# Designing a minibinder against ThsB: edits at the interface

## How does the starting design sit on its target?

The target is the TIR-like domain protein ThsB of the bacterial Thoeris system, which defends bacteria against phages. The binder is a minibinder of 91 residues. Both the structures and the outcomes described here are computed, not measured in a laboratory.

Target sequence: MSDSRQNVFVSFDYDNDLQLKEGLIGQSRNDNSPFDVADFSMKEAAPQSKWRKEARGRIERCSVVIVMCGQHTDKASGVSAEITIARELDKPYFLLRGYRKRKCVKPKSAKSTDKMYNWTWNNLELLLAGHR

Starting binder sequence: EEEEEELVITVVPVGATGSIAYFYVNITDDDSSIFLYIRLDPDTGKVEIDVLGDNNPDDDDDEDDDDKKPVKVDPKLIKKAVEKAKKLAAQ

In the model, four binder strands and a following loop face the target. On strands 1 to 3, binder Val14, Tyr24 and Tyr37 meet a target helix around Glu22, Gly23 and Gln27, while binder Phe35 lies against target Trp119 and Trp121. Strand 4 runs beside a basic target stretch: binder Asp50 forms a salt bridge with Arg102, binder Asp54 forms one with Arg100, and the backbones of binder Val51 and Leu52 hydrogen-bond with that of Arg100. This design is the first template.

## Asp54Trp

What happens when an acid on strand 4 becomes a large aromatic? In the template, binder Asp54 forms a salt bridge with target Arg100.

Prediction: the edit is expected to reduce affinity strongly, so the template stays. The model finds no reliable placement for the variant, and new contacts cannot be read. A likely reason is that Trp has no negative charge to pair with Arg100.

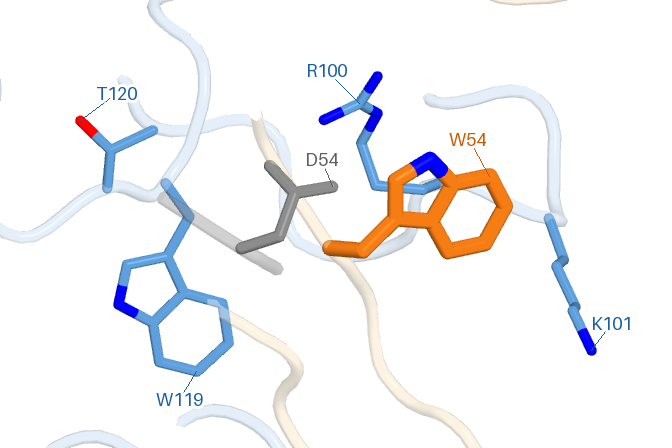
Close-up of Asp54Trp with target Arg100, Lys101, Trp119 and Thr120; the old side chain is gray, the new one orange and the target's residues blue. These views use one predicted model apiece and draw its polar contacts as dashes; a bond that most other predictions lack is treated as absent in the text.

## Asp54Gln

What if the same Asp54 becomes Gln, which is polar but uncharged? The salt bridge with target Arg100 is again the contact at stake.

Prediction: strongly damaging, and the template is unchanged. The variant's pose is too uncertain to show what Gln54 touches. Loss of the charge may contribute, but the contacts do not settle the cause.

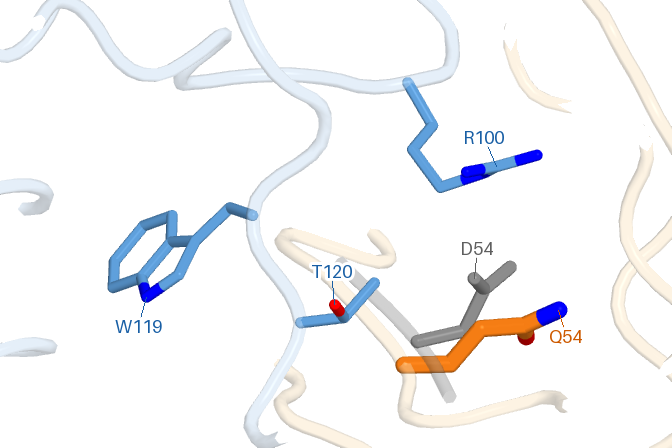
Close-up of Asp54Gln with target Arg100, Trp119 and Thr120.

## Asn26Phe

Can strand 2 carry an aromatic in place of a small polar residue? Binder Asn26 hydrogen-bonds to target Trp121 in the template.

Prediction: this edit is expected to reduce affinity by a large margin, and it is not carried forward. No dependable pose emerges. Phe is bulkier and its side chain cannot hydrogen-bond, so either difference may matter.

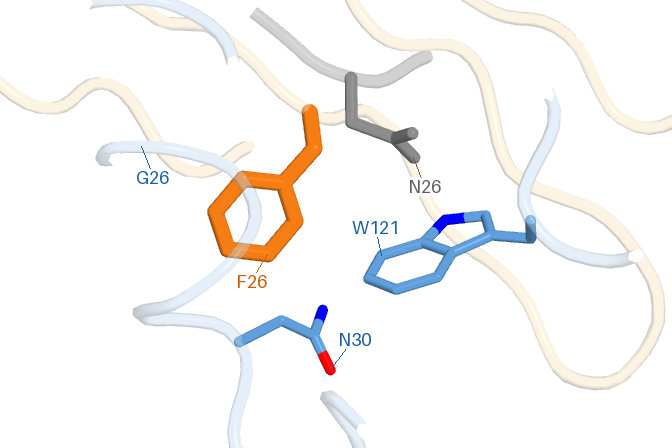
Close-up of Asn26Phe with target Gly26, Asn30 and Trp121.

## Tyr24Leu + Lys69Gln

What do a strand 2 aromatic and a loop lysine contribute? Binder Tyr24 packs against target Gly23, Gly26 and Gln27 and hydrogen-bonds to Gln27. Binder Lys69 reaches Arg100 through a backbone hydrogen bond.

Prediction: the pair is predicted to be strongly damaging; the template remains. The variant has no trustworthy pose. Leu lacks both the ring and the hydroxyl of Tyr, which plausibly hurts, though the two edits are not separated.

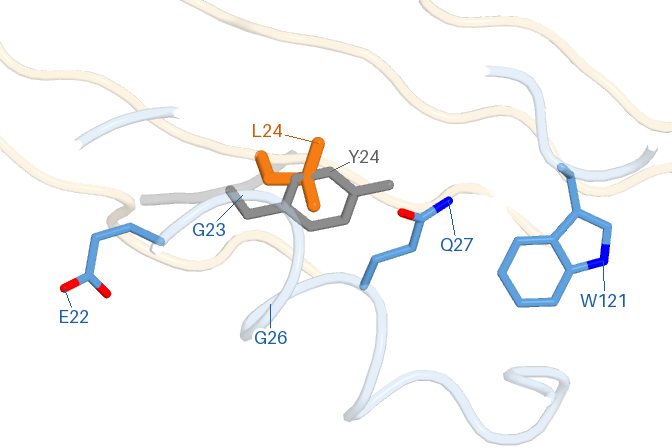
Close-up of Tyr24Leu with target Glu22, Gly23, Gly26, Gln27 and Trp121.

## Tyr37Arg + Glu63Lys

How does added positive charge fare at two sites? On strand 3, binder Tyr37 packs on target Gln19 and Glu22 and hydrogen-bonds to Glu22. In the loop, binder Glu63 makes only slight contact with Arg97, Met116 and Asn118.

Prediction: a large loss of affinity is expected, and neither edit is kept. The model does not place the variant with confidence. Lys63 would bring positive charge near Arg97, a possible source of repulsion, but the share of each edit is unknown.

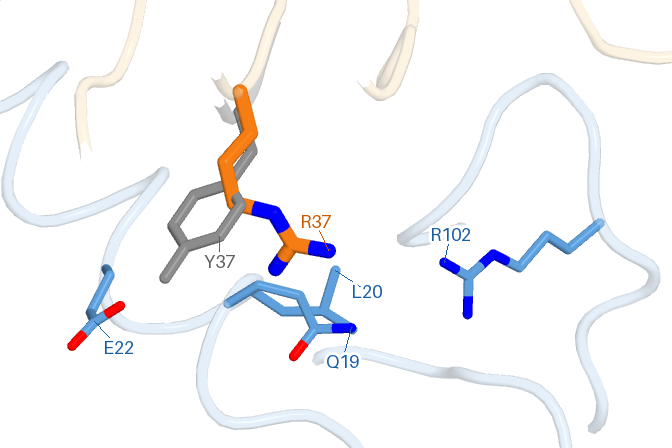
Close-up of Tyr37Arg, laid onto the earlier design's pose, with target Gln19, Leu20, Glu22 and Arg102.

## Val71Asp

Does an acid suit the loop beside target Arg100? Binder Val71 packs on that arginine in the template.

Prediction: tolerated, with affinity expected to stay about the same, so the template does not change. Asp71 still packs on Arg100, but the backbone hydrogen bond from binder Lys69 to Arg100 disappears. Favorable charge near Arg100 may offset that loss.

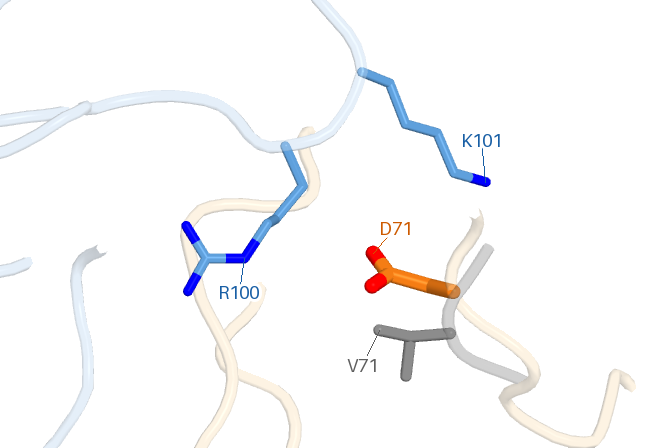
Close-up of Val71Asp with target Arg100 and Lys101.

## Asp50Pro + Leu88Ala

What if strand 4 loses its other acid while the helix is trimmed? Binder Asp50 forms a salt bridge with target Arg102; binder Leu88 has no steady target contact.

Prediction: the variant is expected to bind far more weakly, and the template holds. Its pose is unreliable. Pro cannot replace the charge of Asp, a likely part of the problem, although Leu88Ala is changed at the same time.

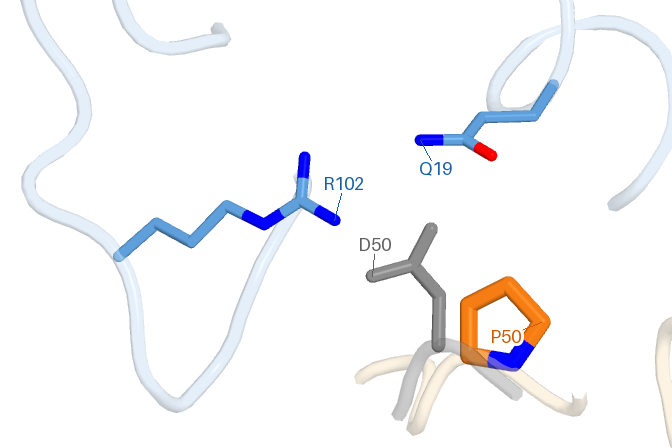
Close-up of Asp50Pro with target Gln19 and Arg102.

## Val14Ile + Phe35Ala

Can a slightly larger strand 1 residue accompany a much smaller one on strand 3? Binder Val14 packs on target Glu22. Binder Phe35 packs on Gln27, Trp119, Thr120 and Trp121.

Prediction: strongly damaging, leaving the template as it was. No clear set of new contacts can be read. Ala gives up the broad aromatic surface of Phe, which may explain much of the loss, but the pair does not isolate it.

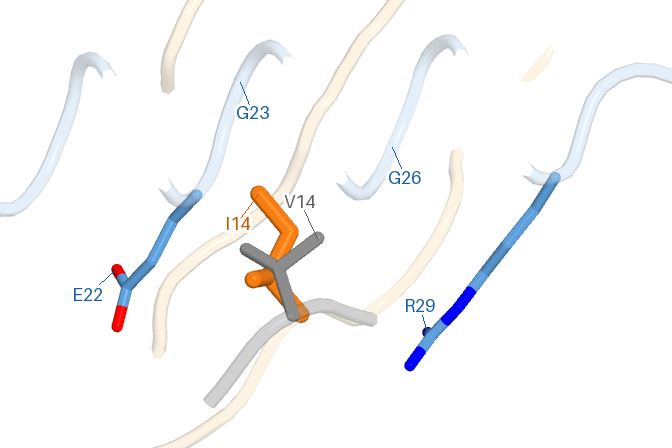
Close-up of Val14Ile with target Glu22, Gly23, Gly26 and Arg29.

## Arg39Ile + Val51Leu

Does removing a like charge help when a neighboring strand also changes? Binder Arg39 lies near target Arg102. Binder Val51 packs on Arg100 and Lys101, and its backbone hydrogen-bonds with that of Arg100.

Prediction: affinity is expected to fall sharply, so both edits are dropped. The variant does not settle into a believable pose. The contacts do not explain which edit is responsible.

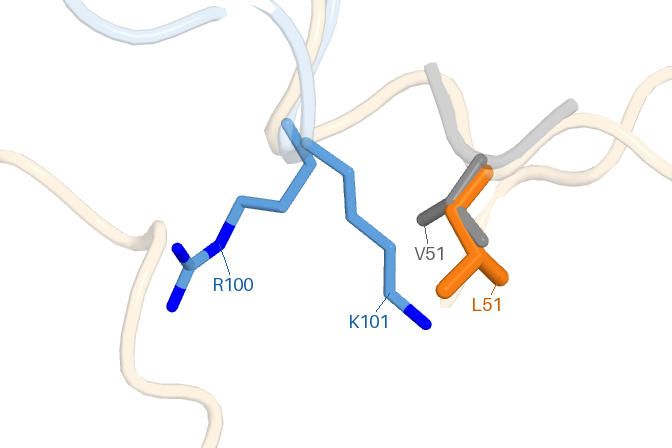
Close-up of Val51Leu, laid onto the earlier design's pose, with target Arg100 and Lys101.

## Tyr37Met + Asp61Asn

What does a flexible, nonpolar side chain do at position 37, alongside a loop acid made neutral? Binder Tyr37 packs on target Gln19 and Glu22 and hydrogen-bonds to Glu22; binder Asp61 lightly touches Tyr117 and Asn118.

Prediction: the combination is predicted to be advantageous and becomes the new template. Met37 keeps the packing but not the hydrogen bond, and Asn61 now lies lightly against Arg132. Binder Tyr22 gains packing on Leu18, Gln19 and Glu22, while the Asn26 hydrogen bond to Trp121 is lost. The extra packing may outweigh the losses; credit cannot be divided between the edits.

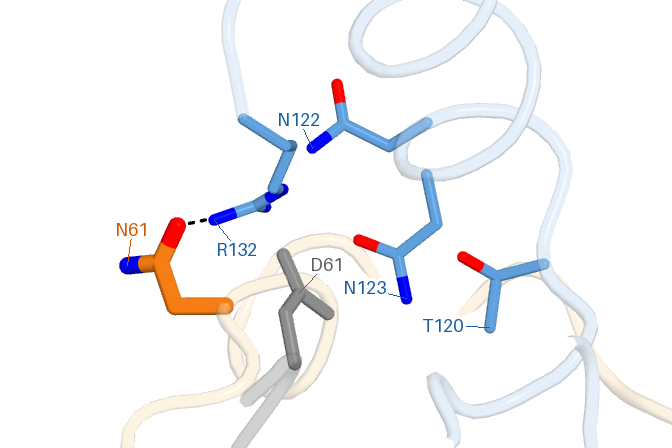
Close-up of Asp61Asn with target Thr120, Asn122, Asn123 and Arg132.

## Val14Glu + Asp65Leu

Can strand 1 carry an acid while the loop gives one up? In the current template, binder Val14 packs on target Glu22, and binder Asp65 lies loosely near Arg97.

Prediction: strongly damaging; the template with Met37 and Asn61 stands. The pose is not dependable. Glu14 would put negative charge near Glu22, and Leu65 would remove it near Arg97, so both edits plausibly work against the local charges.

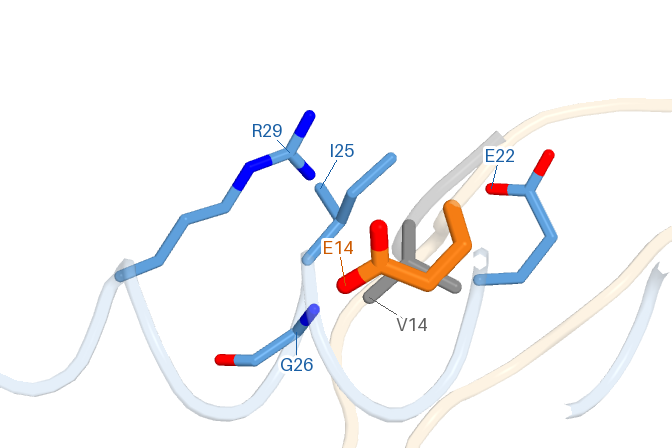
Close-up of Val14Glu with target Glu22, Ile25, Gly26 and Arg29.

## Pro70Asp

What does an acid do at a loop position that has no steady target contact? That is the situation of binder Pro70.

Prediction: this single edit is expected to enhance affinity, and it joins the template. Asp70 comes only lightly against target Arg100 and Lys101. Negative charge beside two basic residues is the likely benefit.

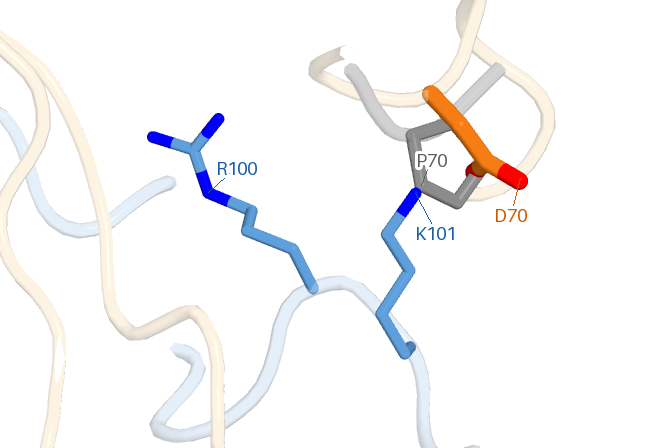
Close-up of Pro70Asp with target Arg100 and Lys101.

## Gly53Val + Asp59Ala

How much depends on a small strand residue and a loop acid? Binder Gly53 brushes target Arg100 and Trp119. Binder Asp59 forms a salt bridge with Arg100, hydrogen-bonds to Asn118, and packs on Asn118 and Thr120.

Prediction: a large drop in affinity is expected, and the template is retained. No firm pose is found. Ala cannot keep the charge or polarity of Asp59, a probable cost, while the added bulk of Val53 remains a second suspect.

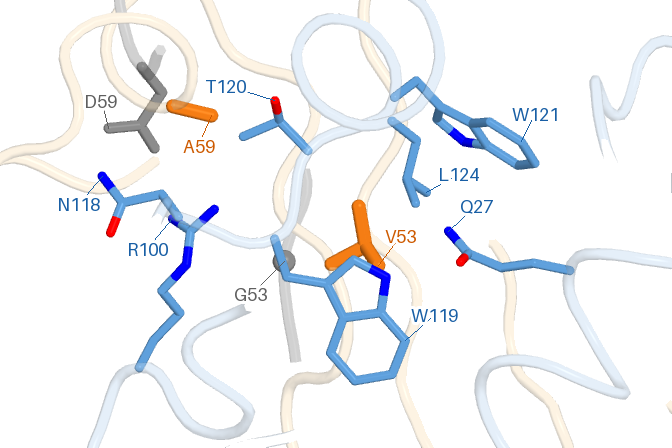
Close-up of Asp59Ala and Gly53Val, laid onto the earlier design's pose, with target Gln27, Arg100, Asn118, Trp119, Thr120, Trp121 and Leu124.

## Asp50His + Asp66Asn

Can a hydrogen bond stand in for a salt bridge on strand 4? Binder Asp50 packs on target Tyr99 and pairs with Arg102; binder Asp66 sits lightly near Arg97.

Prediction: strongly damaging, so the template is kept. Here the new contacts are visible: His50 packs on Gln19 and Tyr99 and hydrogen-bonds to Arg102, while Asn66 shifts to a slight touch on Lys103. Both edits remove negative charge near basic residues, which may outweigh the contacts retained.

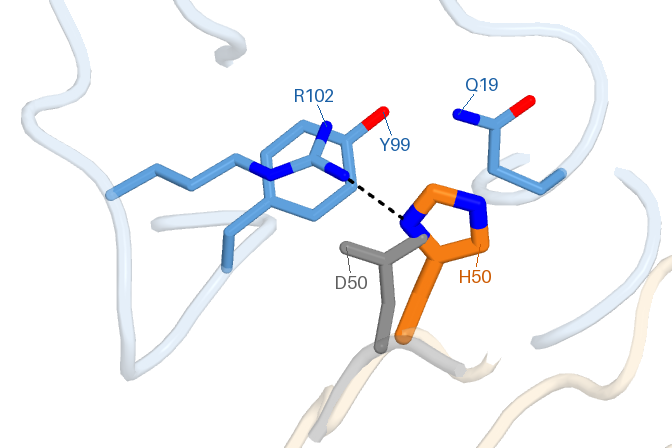
Close-up of Asp50His with target Gln19, Tyr99 and Arg102.

## Asp50Glu

What if position 50 keeps its charge but gains length? The template's Asp50 packs on target Tyr99 and forms the salt bridge with Arg102.

Prediction: tolerated, with no clear change in affinity expected, and the template stays. Glu50 keeps the salt bridge and packs on Gln19, Tyr99 and Arg102. Binder Tyr24 gains a hydrogen bond to Gln27, but Tyr22 loses packing on Leu18 and Asp54 loses a backbone pairing with Trp121. Preserved charge probably explains the tolerance.

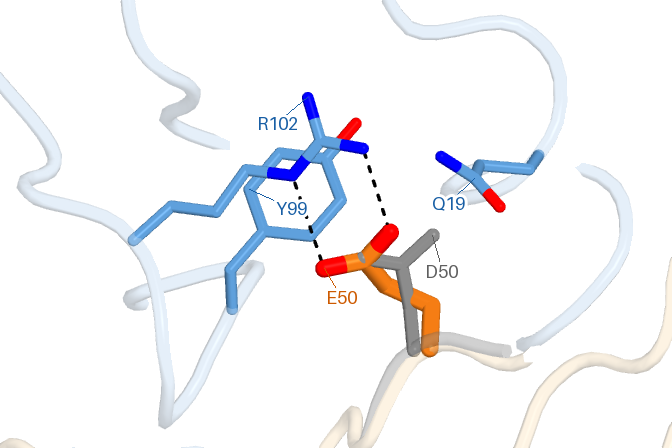
Close-up of Asp50Glu with target Gln19, Tyr99 and Arg102.

## Val14Thr + Asp54Gln

How does Gln54 behave in this template, now paired with a polar residue on strand 1? Binder Val14 packs on target Glu22. Binder Asp54 has its salt bridge with Arg100 and backbone hydrogen bonds with Trp119 and Trp121.

Prediction: the pair is predicted to be advantageous and enters the template. Thr14 hydrogen-bonds to Glu22 and packs on Glu22 and Ile25; Gln54 hydrogen-bonds to and packs on Arg100. Binder Asp70 gains a salt bridge with Arg100, while Asp59 loses its own. Asp70 may supply the charge that Gln54 lacks, but the background and the partner edit both differ from the earlier Asp54Gln variant.

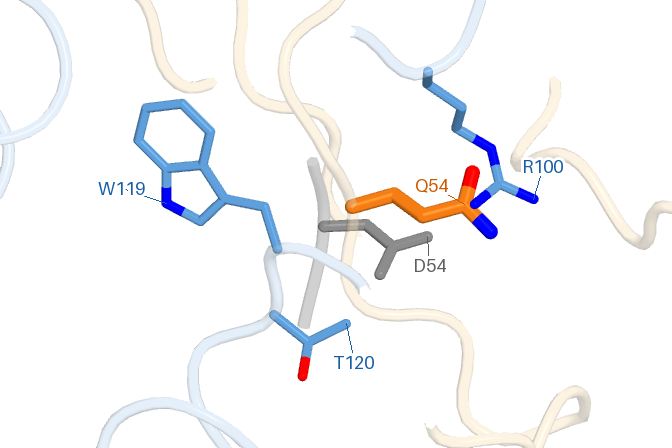
Close-up of Asp54Gln with target Arg100, Trp119 and Thr120.

## Which design comes out best?

The last template is the overall best, and is predicted to bind far better than the starting design. It carries Val14Thr, Tyr37Met, Asp54Gln, Asp61Asn and Pro70Asp.

Final binder sequence: EEEEEELVITVVPTGATGSIAYFYVNITDDDSSIFLMIRLDPDTGKVEIDVLGQNNPDDDNDEDDDDKKDVKVDPKLIKKAVEKAKKLAAQ

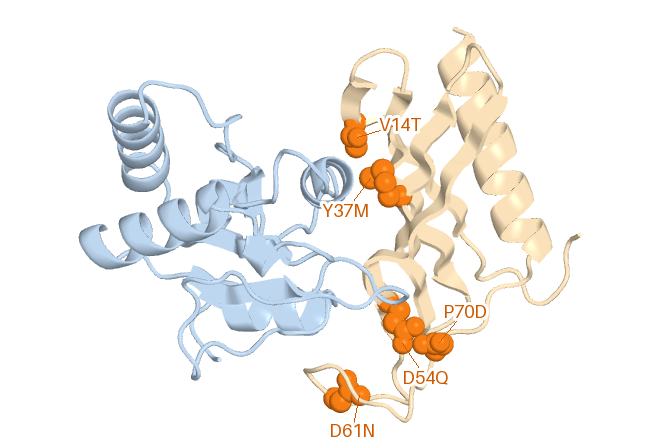
The whole final complex, with the target pale blue, the binder pale orange and the side chains that differ from the start as orange spheres.

## What does this target want from a binder?

The predictions favor negative charge against the basic stretch from target Arg100 to Arg102. Position 50 seems to need an acid: Asp and Glu are both accepted, while the variants with Pro or His fare badly, each alongside another edit. An acid at position 70 helps on its own. Position 54 depends on context, since Gln fails alone in the starting design but succeeds later beside Thr14.

Against the target helix, position 14 appears to suit a small polar residue such as Thr near Glu22; the acid tried there does poorly, though in a pair. Position 37 favors Met over Tyr in the one successful pair, and the Arg variant fails. Tyr22 and Tyr24 supply aromatic packing in the final model, and replacing Tyr24 with Leu looks risky.

Near target Trp119 and Trp121, the predictions favor keeping Phe35 large and aromatic, and avoiding Phe at position 26. Above all, they advise against acids facing Glu22 and against stripping acids from the side that faces the arginines without another negative charge nearby. Lessons drawn from paired edits remain tentative.